Student: How does a nanobody grip the exposed edge of a beta sheet, where backbone groups need hydrogen-bond partners and greasy side chains sit alongside polar ones? The target is a fibronectin type-III domain-containing protein from Chondrichthyes, the cartilaginous fishes, possibly just one domain of it.

Target sequence: HCYLTRLLFLHPEPPDTPTNVQLSVTSSTSLTVTFEEPLCVNSAIVTRYKVEWSCHKDFTPLCGVIIMHNLSTLNCPITGLLTGKEYYIRVSAANMKGWGAPQASTPPFAAPSSE

Starting nanobody: QVQLQESGGGLVAAGGSLRLSCAASGNIFNIGVMGWYRQAPGKERELVASIRRDGGAYYADSVKGRFTISRDNAKNTVYLAMASLKPEDTAVYYCAANDYDEDKEYMLYGDGFEYWGQGTQVTVSS

Here is the predicted structure of the unmutated complex.
Amino acid sequence: HCYLTRLLFLHPEPPDTPTNVQLSVTSSTSLTVTFEEPLCVNSAIVTRYKVEWSCHKDFTPLCGVIIMHNLSTLNCPITGLLTGKEYYIRVSAANMKGWGAPQASTPPFAAPSSE
Amino acid sequence: QVQLQESGGGLVAAGGSLRLSCAASGNIFNIGVMGWYRQAPGKERELVASIRRDGGAYYADSVKGRFTISRDNAKNTVYLAMASLKPEDTAVYYCAANDYDEDKEYMLYGDGFEYWGQGTQVTVSS
Repeated sequence: HCYLTRLLFLHPEPPDTPTNVQLSVTSSTSLTVTFEEPLCVNSAIVTRYKVEWSCHKDFTPLCGVIIMHNLSTLNCPITGLLTGKEYYIRVSAANMKGWGAPQASTPPFAAPSSE
Repeated sequence: QVQLQESGGGLVAAGGSLRLSCAASGNIFNIGVMGWYRQAPGKERELVASIRRDGGAYYADSVKGRFTISRDNAKNTVYLAMASLKPEDTAVYYCAANDYDEDKEYMLYGDGFEYWGQGTQVTVSS
């Protein structure tokens, strides 16, 4: 739950995790992650989302990062991926105070596939 | 349809220098992140360097201080100046790129480039 107090409005913090983070296969070389806003933005508006992908469950090392500045559609294609290779994806939100904690996708990984 | 054309490869002695170029052509509006990969026989390809449209660059540890990536946005062209070349730098070098998207900032360290060139051979002799 997001409980707002007068102290929270005076001292913003990074946002909570994004919600409903869903991963789907969208082509033989692409995956798409969709998500929704955090439940709590912690007294400052969300200005960016960060999508990270990796071949490793611990995200070390990363393959790439996309920082999204247009928040009208919370849908992020990840292209240029190898068919059959498993990728893990997570999403974080940021406000003026910085990045919040990441939320891993559901399912936790996927591999691009041809039909 | 975007096409990437590499040039500037060749044979060079250890300690020498080369400058690779890669131009994007075809049905393009703007090119976003551009980069250089390399692949030696029997090895996995690796990202050597990448550069964002605003000039922000990333380098693999193995080439930091020896290689410089740069770009000419008007020509959709990326360059890789390679100095102090070692035999270990011998590989086919591939240009890679994504479309520009003003609402998204890409940082690429591995898989995630959409367009690829055919490659240019760099051979560093001892």

Tutor: Here the nanobody's CDR3 loop lies along a target strand, pairing backbone to backbone with the target's C63, V65 and I67 and continuing to H69. Numbering is sequential along each chain, with no antibody scheme. Every structure and outcome we discuss is computed, and none is a laboratory measurement.

Student: Every swap is in the binder's CDR3, and each design is compared with the parent sequence, the best so far. Tighter or looser binding after K104R?

Tutor: Much looser, by prediction. The binder's K104 rests against the target's I66, and arginine keeps that contact while reaching M68 too. Farther along, however, the binder's D111 loses its backbone hydrogen bond to the target's W53 and its packing on Y87, and the binder's G112 loses its bond to the target's G80. The larger group may shift the whole loop.

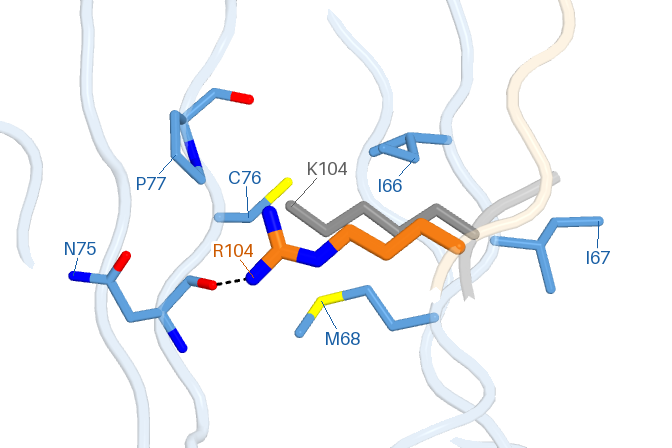
K104R near the target's I66 and M68, with the old side chain gray, the new one orange and target residues blue. The close-ups each come from a single predicted structure, whose polar contacts are dashed; the text goes by what most predictions agree on, which may be fewer bonds.

Student: Would you expect Y109F to loosen the binder's hold?

Tutor: No, the predicted hold is about the same. Like tyrosine, phenylalanine packs against the target's L62 and C63 and keeps the backbone bond to C63; it also touches G64. The hydroxyl appears dispensable, but with no gain the parent keeps Y109.

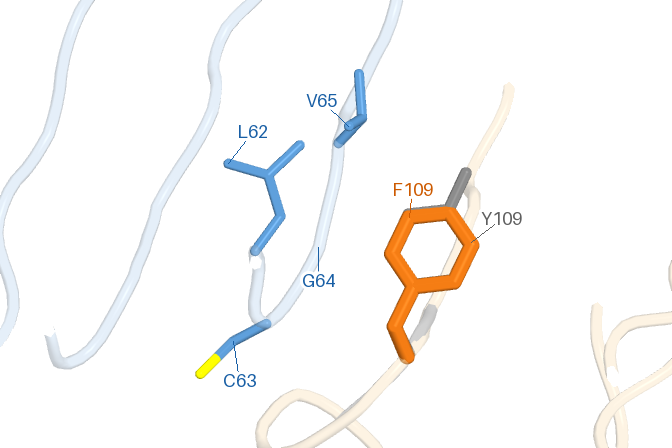
Y109F beside the target's L62, C63 and G64.

Student: Does combining L108F with F113W cost us anything?

Tutor: Yes, the model expects weaker binding. Position 108 still sits against the target's W53, while position 113 goes from grazing the target's G80 to grazing T79 as well. The binder's M107 loses contact with the target's I67. The extra bulk seems to buy little, though we cannot say which swap is responsible.

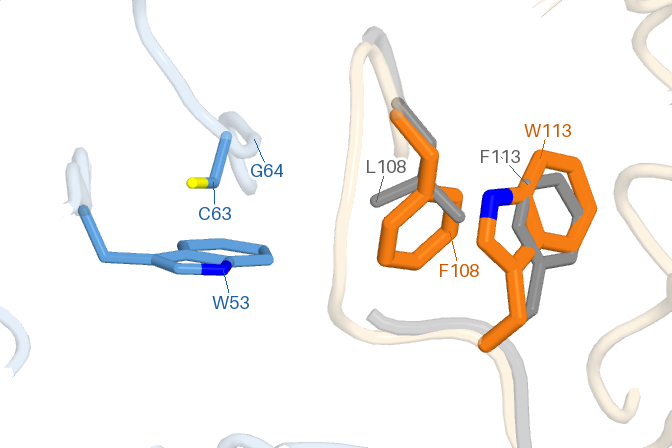
L108F and F113W, with the target's W53, C63 and G64.

Student: Could L108I weaken the interaction?

Tutor: Unlikely; it is predicted to strengthen it, and this design becomes the parent sequence. Isoleucine packs on the target's W53 just as leucine does. The binder's E105 gains contact with the target's H69, while its M107 again loses I67. Those changes don't clearly explain the gain, but isoleucine branches next to the backbone and favors an extended strand, which may suit this pairing.

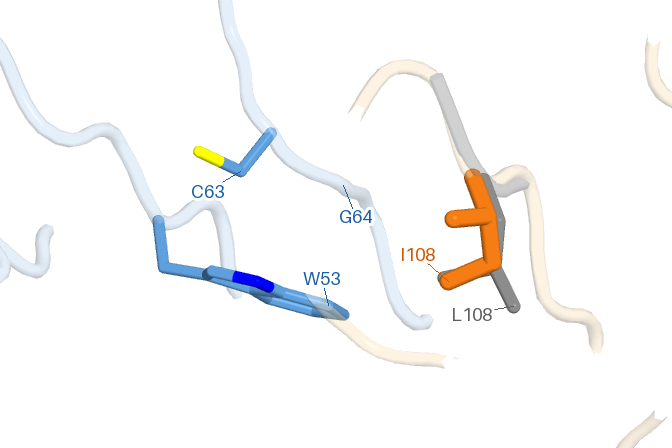
L108I beside the target's W53.

Student: Does binding get worse or better with Y109N?

Tutor: Much worse, the prediction says. Asparagine keeps the backbone bond to the target's C63 but gives up tyrosine's packing against L62 and C63. Since phenylalanine is tolerated, I infer that this spot needs the ring's broad nonpolar face, which a small amide cannot supply.

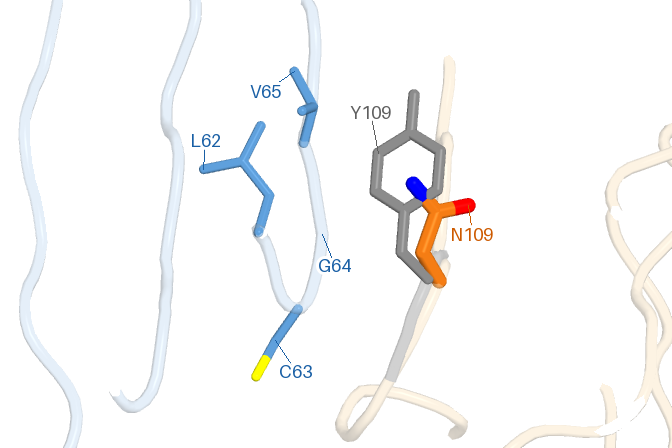
Y109N with the target's L62 and C63.

Student: Hypothetically, would G110Y make the binder worse or better?

Tutor: Far worse in the model, which can no longer place the binder with confidence. The parent's G110 forms a backbone hydrogen bond with the target's C63. Glycine permits close approach and unusual backbone angles, and tyrosine may prevent either, though without a reliable structure that is conjecture.

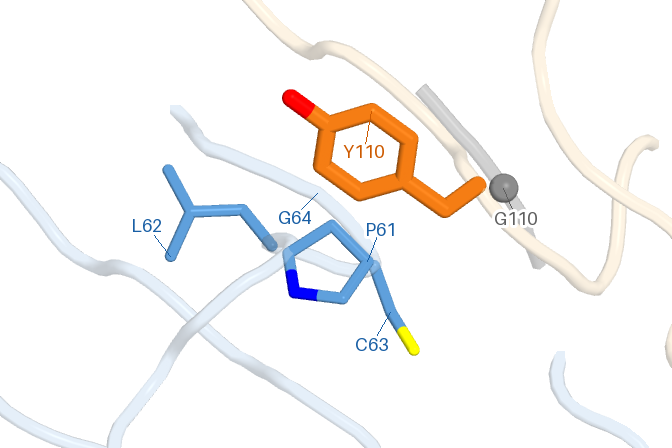
G110Y near the target's L62 and C63.

Student: And after G112Q, tighter or looser?

Tutor: Predicted binding is much looser. The binder's G112 bonds backbone to backbone with G80, in a target loop, whereas the glutamine variant has no dependable docked position. A side chain here might crowd that loop or hinder the bend in CDR3.

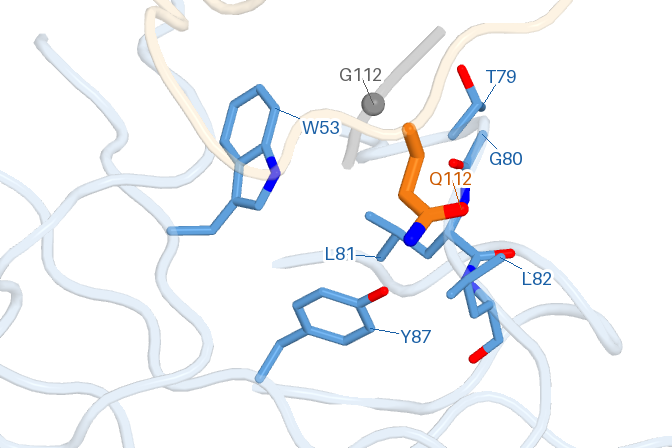
G112Q laid onto the earlier design's pose, near the target's T79, G80 and L81.

Student: Would you expect D103F together with M107H to loosen the hold?

Tutor: No, the pair is predicted to tighten it, and both swaps enter the parent sequence. Phenylalanine gives up aspartate's hydrogen bond to the target's N70, but still packs there and keeps the backbone bond to H69. At 107, histidine preserves methionine's backbone bond to the target's V65. Elsewhere, the binder's R45 now meets the target's L82, and its E105 shifts its packing from the target's H69 to I67. The binder may settle differently, but neither swap can take the credit alone.

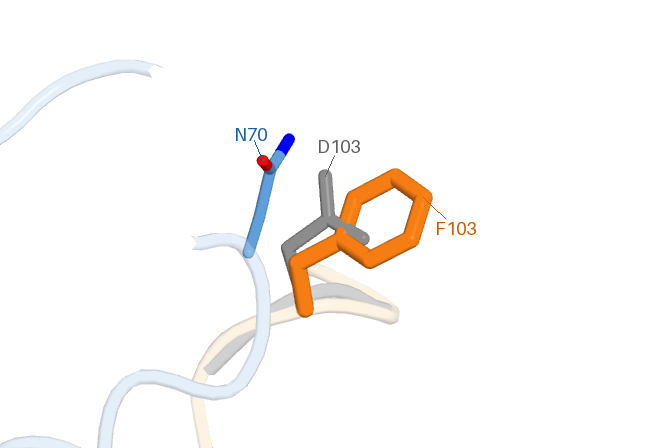
D103F beside the target's N70.

Student: On this new parent, does Y109F cost anything?

Tutor: No cost; predicted binding holds about level. Either ring covers the target's L62 and C63, with the backbone bond to C63 intact. Again the hydroxyl looks optional, and Y109 stays.

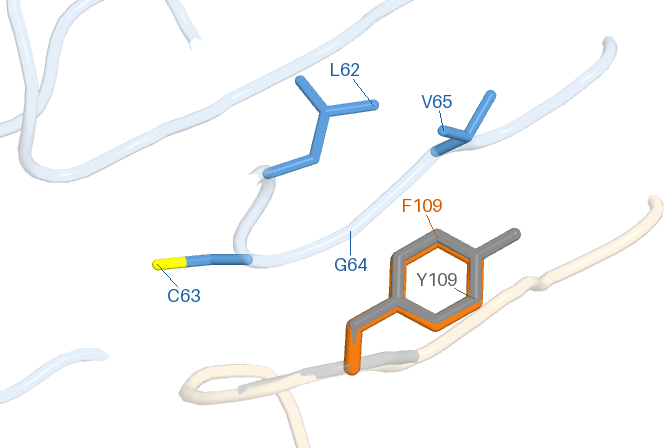
Y109F with the target's L62, C63 and G64.

Student: Could K104S weaken the interaction?

Tutor: Yes, the model suggests it weakens greatly, and finds no convincing arrangement of the complex. Lysine's hydrocarbon stem lies on the target's I66, and serine is probably too short to replace it. Arginine also fares badly, so length and positive charge alone seem insufficient; lysine's slender shape may matter.

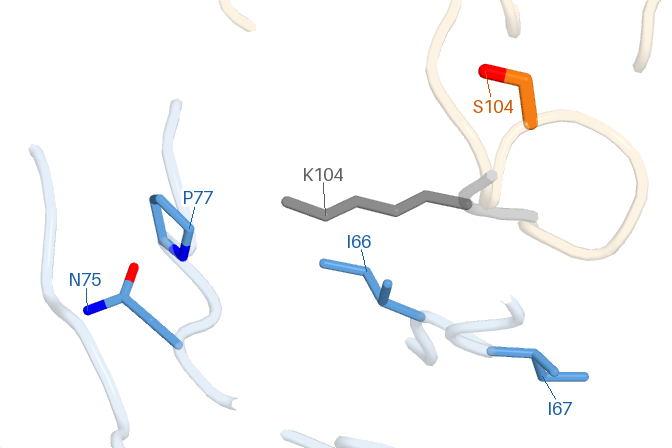
K104S laid onto the earlier design's pose, near the target's I66.

Student: Can you tell me whether binding gets worse or better with F103W?

Tutor: Most likely neither, going by the prediction. Tryptophan keeps phenylalanine's backbone bond to the target's H69 and its contact with N70, and adds packing on H69. There seems to be room for a larger ring but no clear reward, so F103 remains.

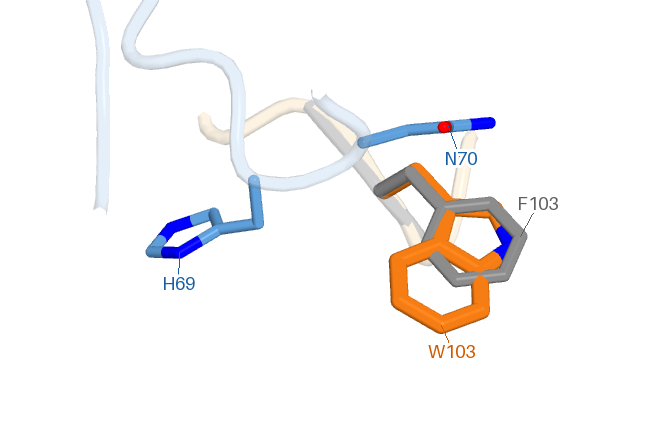
F103W beside the target's H69 and N70.

Student: Suppose we combine Y106G and I108L. Worse or better?

Tutor: Predicted to be far worse, with no trustworthy binding geometry. In the parent, Y106 packs on the target's I66 and I108 on its W53. Glycine removes a ring and makes the strand floppier, while leucine undoes an earlier gain. The starting design docks with leucine, so I suspect the glycine more, but this pair does not separate them.

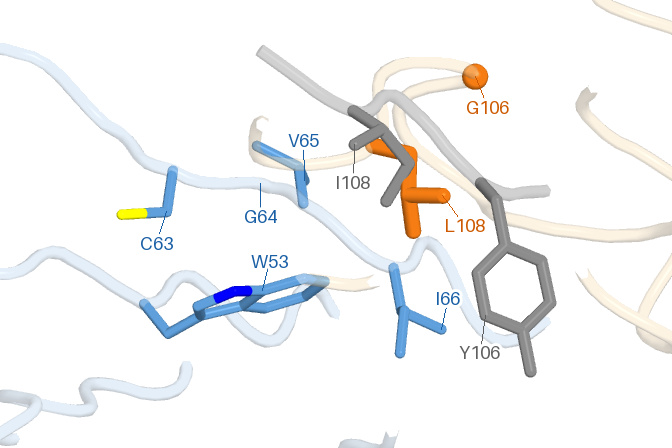
Y106G and I108L laid onto the earlier design's pose, with the target's W53 and I66.

Student: Tighter or looser with E114D?

Tutor: Tighter, as modelled, and the parent sequence takes up D114. Glutamate only brushes the target's T79 and G80, whereas aspartate hydrogen-bonds to T79 and to the backbone of G80. The charge is unchanged, so the shorter side chain probably positions the carboxylate better.

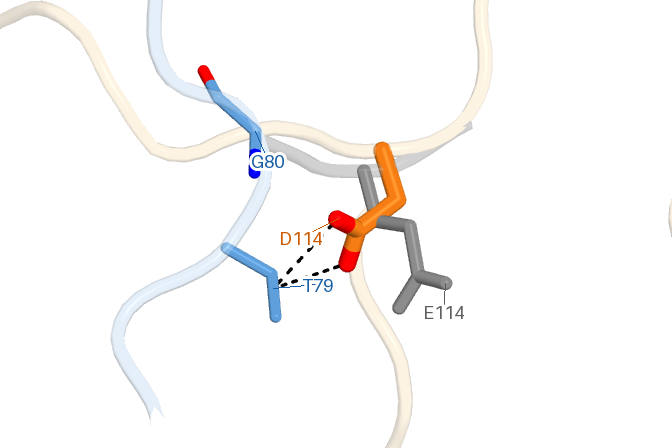
E114D beside the target's T79 and G80.

Student: Would you expect F103I with G110I to loosen the hold?

Tutor: Yes, the predicted hold loosens sharply, and the binder's placement becomes uncertain. The parent's F103 contacts the target's H69 and N70, and its G110 bonds to the target's C63. Trouble at 110 would fit the tyrosine result, as both replace glycine with something bulky, but losing the ring at 103 could contribute.

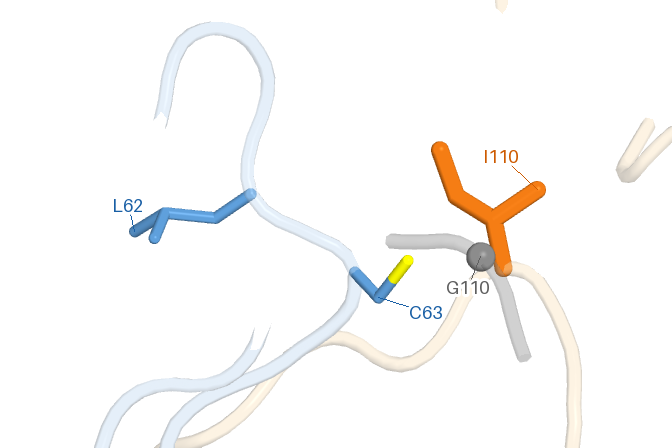
G110I laid onto the earlier design's pose, near the target's L62 and C63.

Student: Does D114A cost us anything?

Tutor: Yes, a great deal of predicted binding. Alanine cannot make aspartate's hydrogen bonds and merely skims the target's T79 and G80. Together with the glutamate comparison, this suggests that shortness helps only when it brings a hydrogen-bond acceptor to the right place.

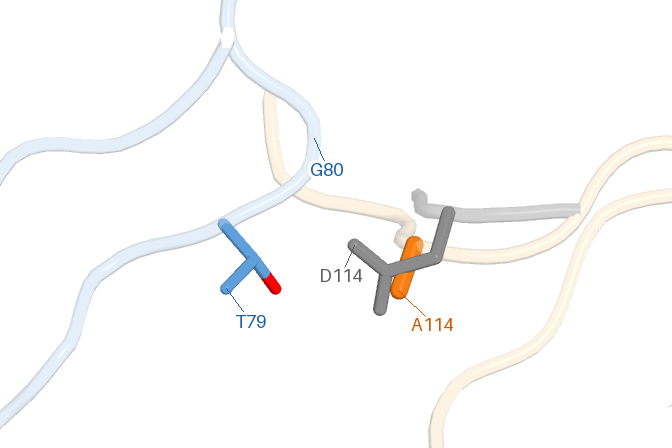
D114A with the target's T79 and G80.

Student: Could D111P weaken the interaction?

Tutor: Yes, the prediction is a large loss. Proline retains the backbone bond to the target's W53 and the packing on L82, and newly touches C63. But aspartate's salt bridge to the target's K85 disappears, along with its hydrogen bond and packing with Y87. The added nonpolar contact apparently cannot replace those polar links, and proline may also strain the loop.

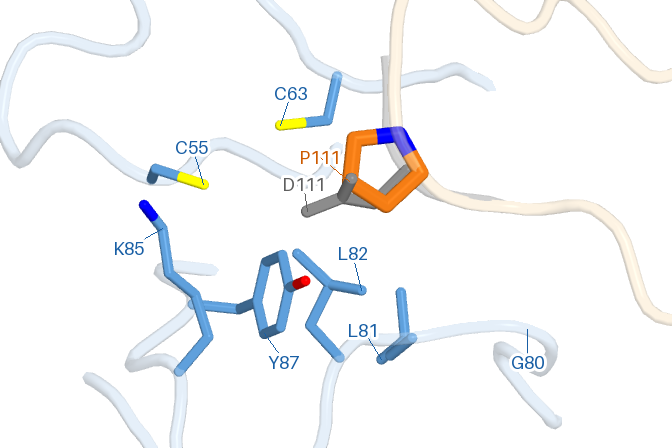
D111P among the target's C63, L82, K85 and Y87.

Student: Does binding get worse or better with H107I?

Tutor: Worse, according to the model, so H107 stays. Both residues make the same backbone bond to the target's V65, and the contacts don't explain the difference. Evidently a strand-favoring side chain is no guarantee of improvement.

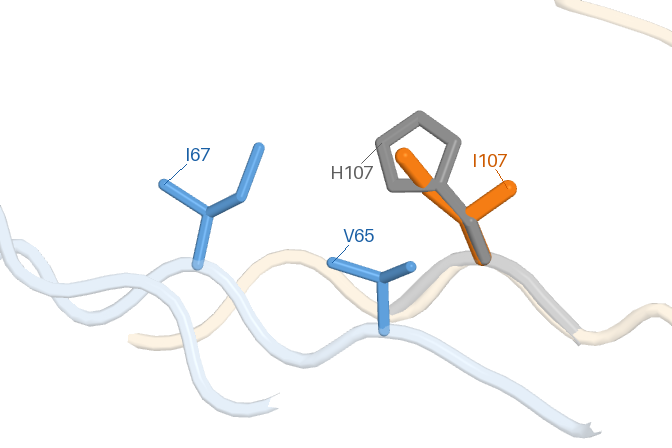
H107I near the target's V65 and I67.

Student: Which design comes out best overall?

Tutor: The one carrying D103F, M107H, L108I and E114D. It is predicted to bind far better than the start, with a confidently modelled interface.

Final nanobody: QVQLQESGGGLVAAGGSLRLSCAASGNIFNIGVMGWYRQAPGKERELVASIRRDGGAYYADSVKGRFTISRDNAKNTVYLAMASLKPEDTAVYYCAANDYDEFKEYHIYGDGFDYWGQGTQVTVSS

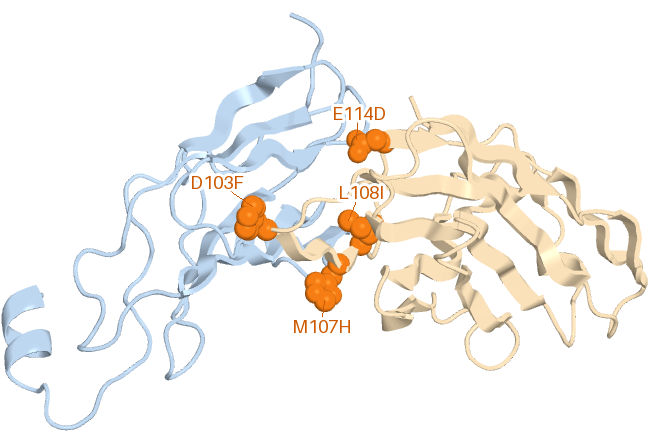
The whole final complex, with the target pale blue, the binder pale orange and the side chains that differ from the start as orange spheres.

Student: So what does this target want from a binder?

Tutor: The predictions favor an extended CDR3 whose backbone pairs with the target's C63, V65, I67 and H69, with nonpolar surface laid alongside. That means the binder's K104 and Y106 against the target's I66, isoleucine at 108 against W53, and tyrosine or phenylalanine at 109 over L62 and C63. Phenylalanine or tryptophan suits 103, with histidine at 107, although F103 and H107 show their gain only as a pair.

Beyond the strand, they favor glycine at the binder's 110 and 112, and precisely placed carboxylates: D111 for the target's K85 and Y87, and D114 for its T79 and G80. They argue against adding bulk at those glycines, removing either carboxylate, putting arginine or serine at 104, isoleucine at 107, or a small polar residue at 109. An extra contact by itself is a poor guide, especially when existing hydrogen bonds are lost with it.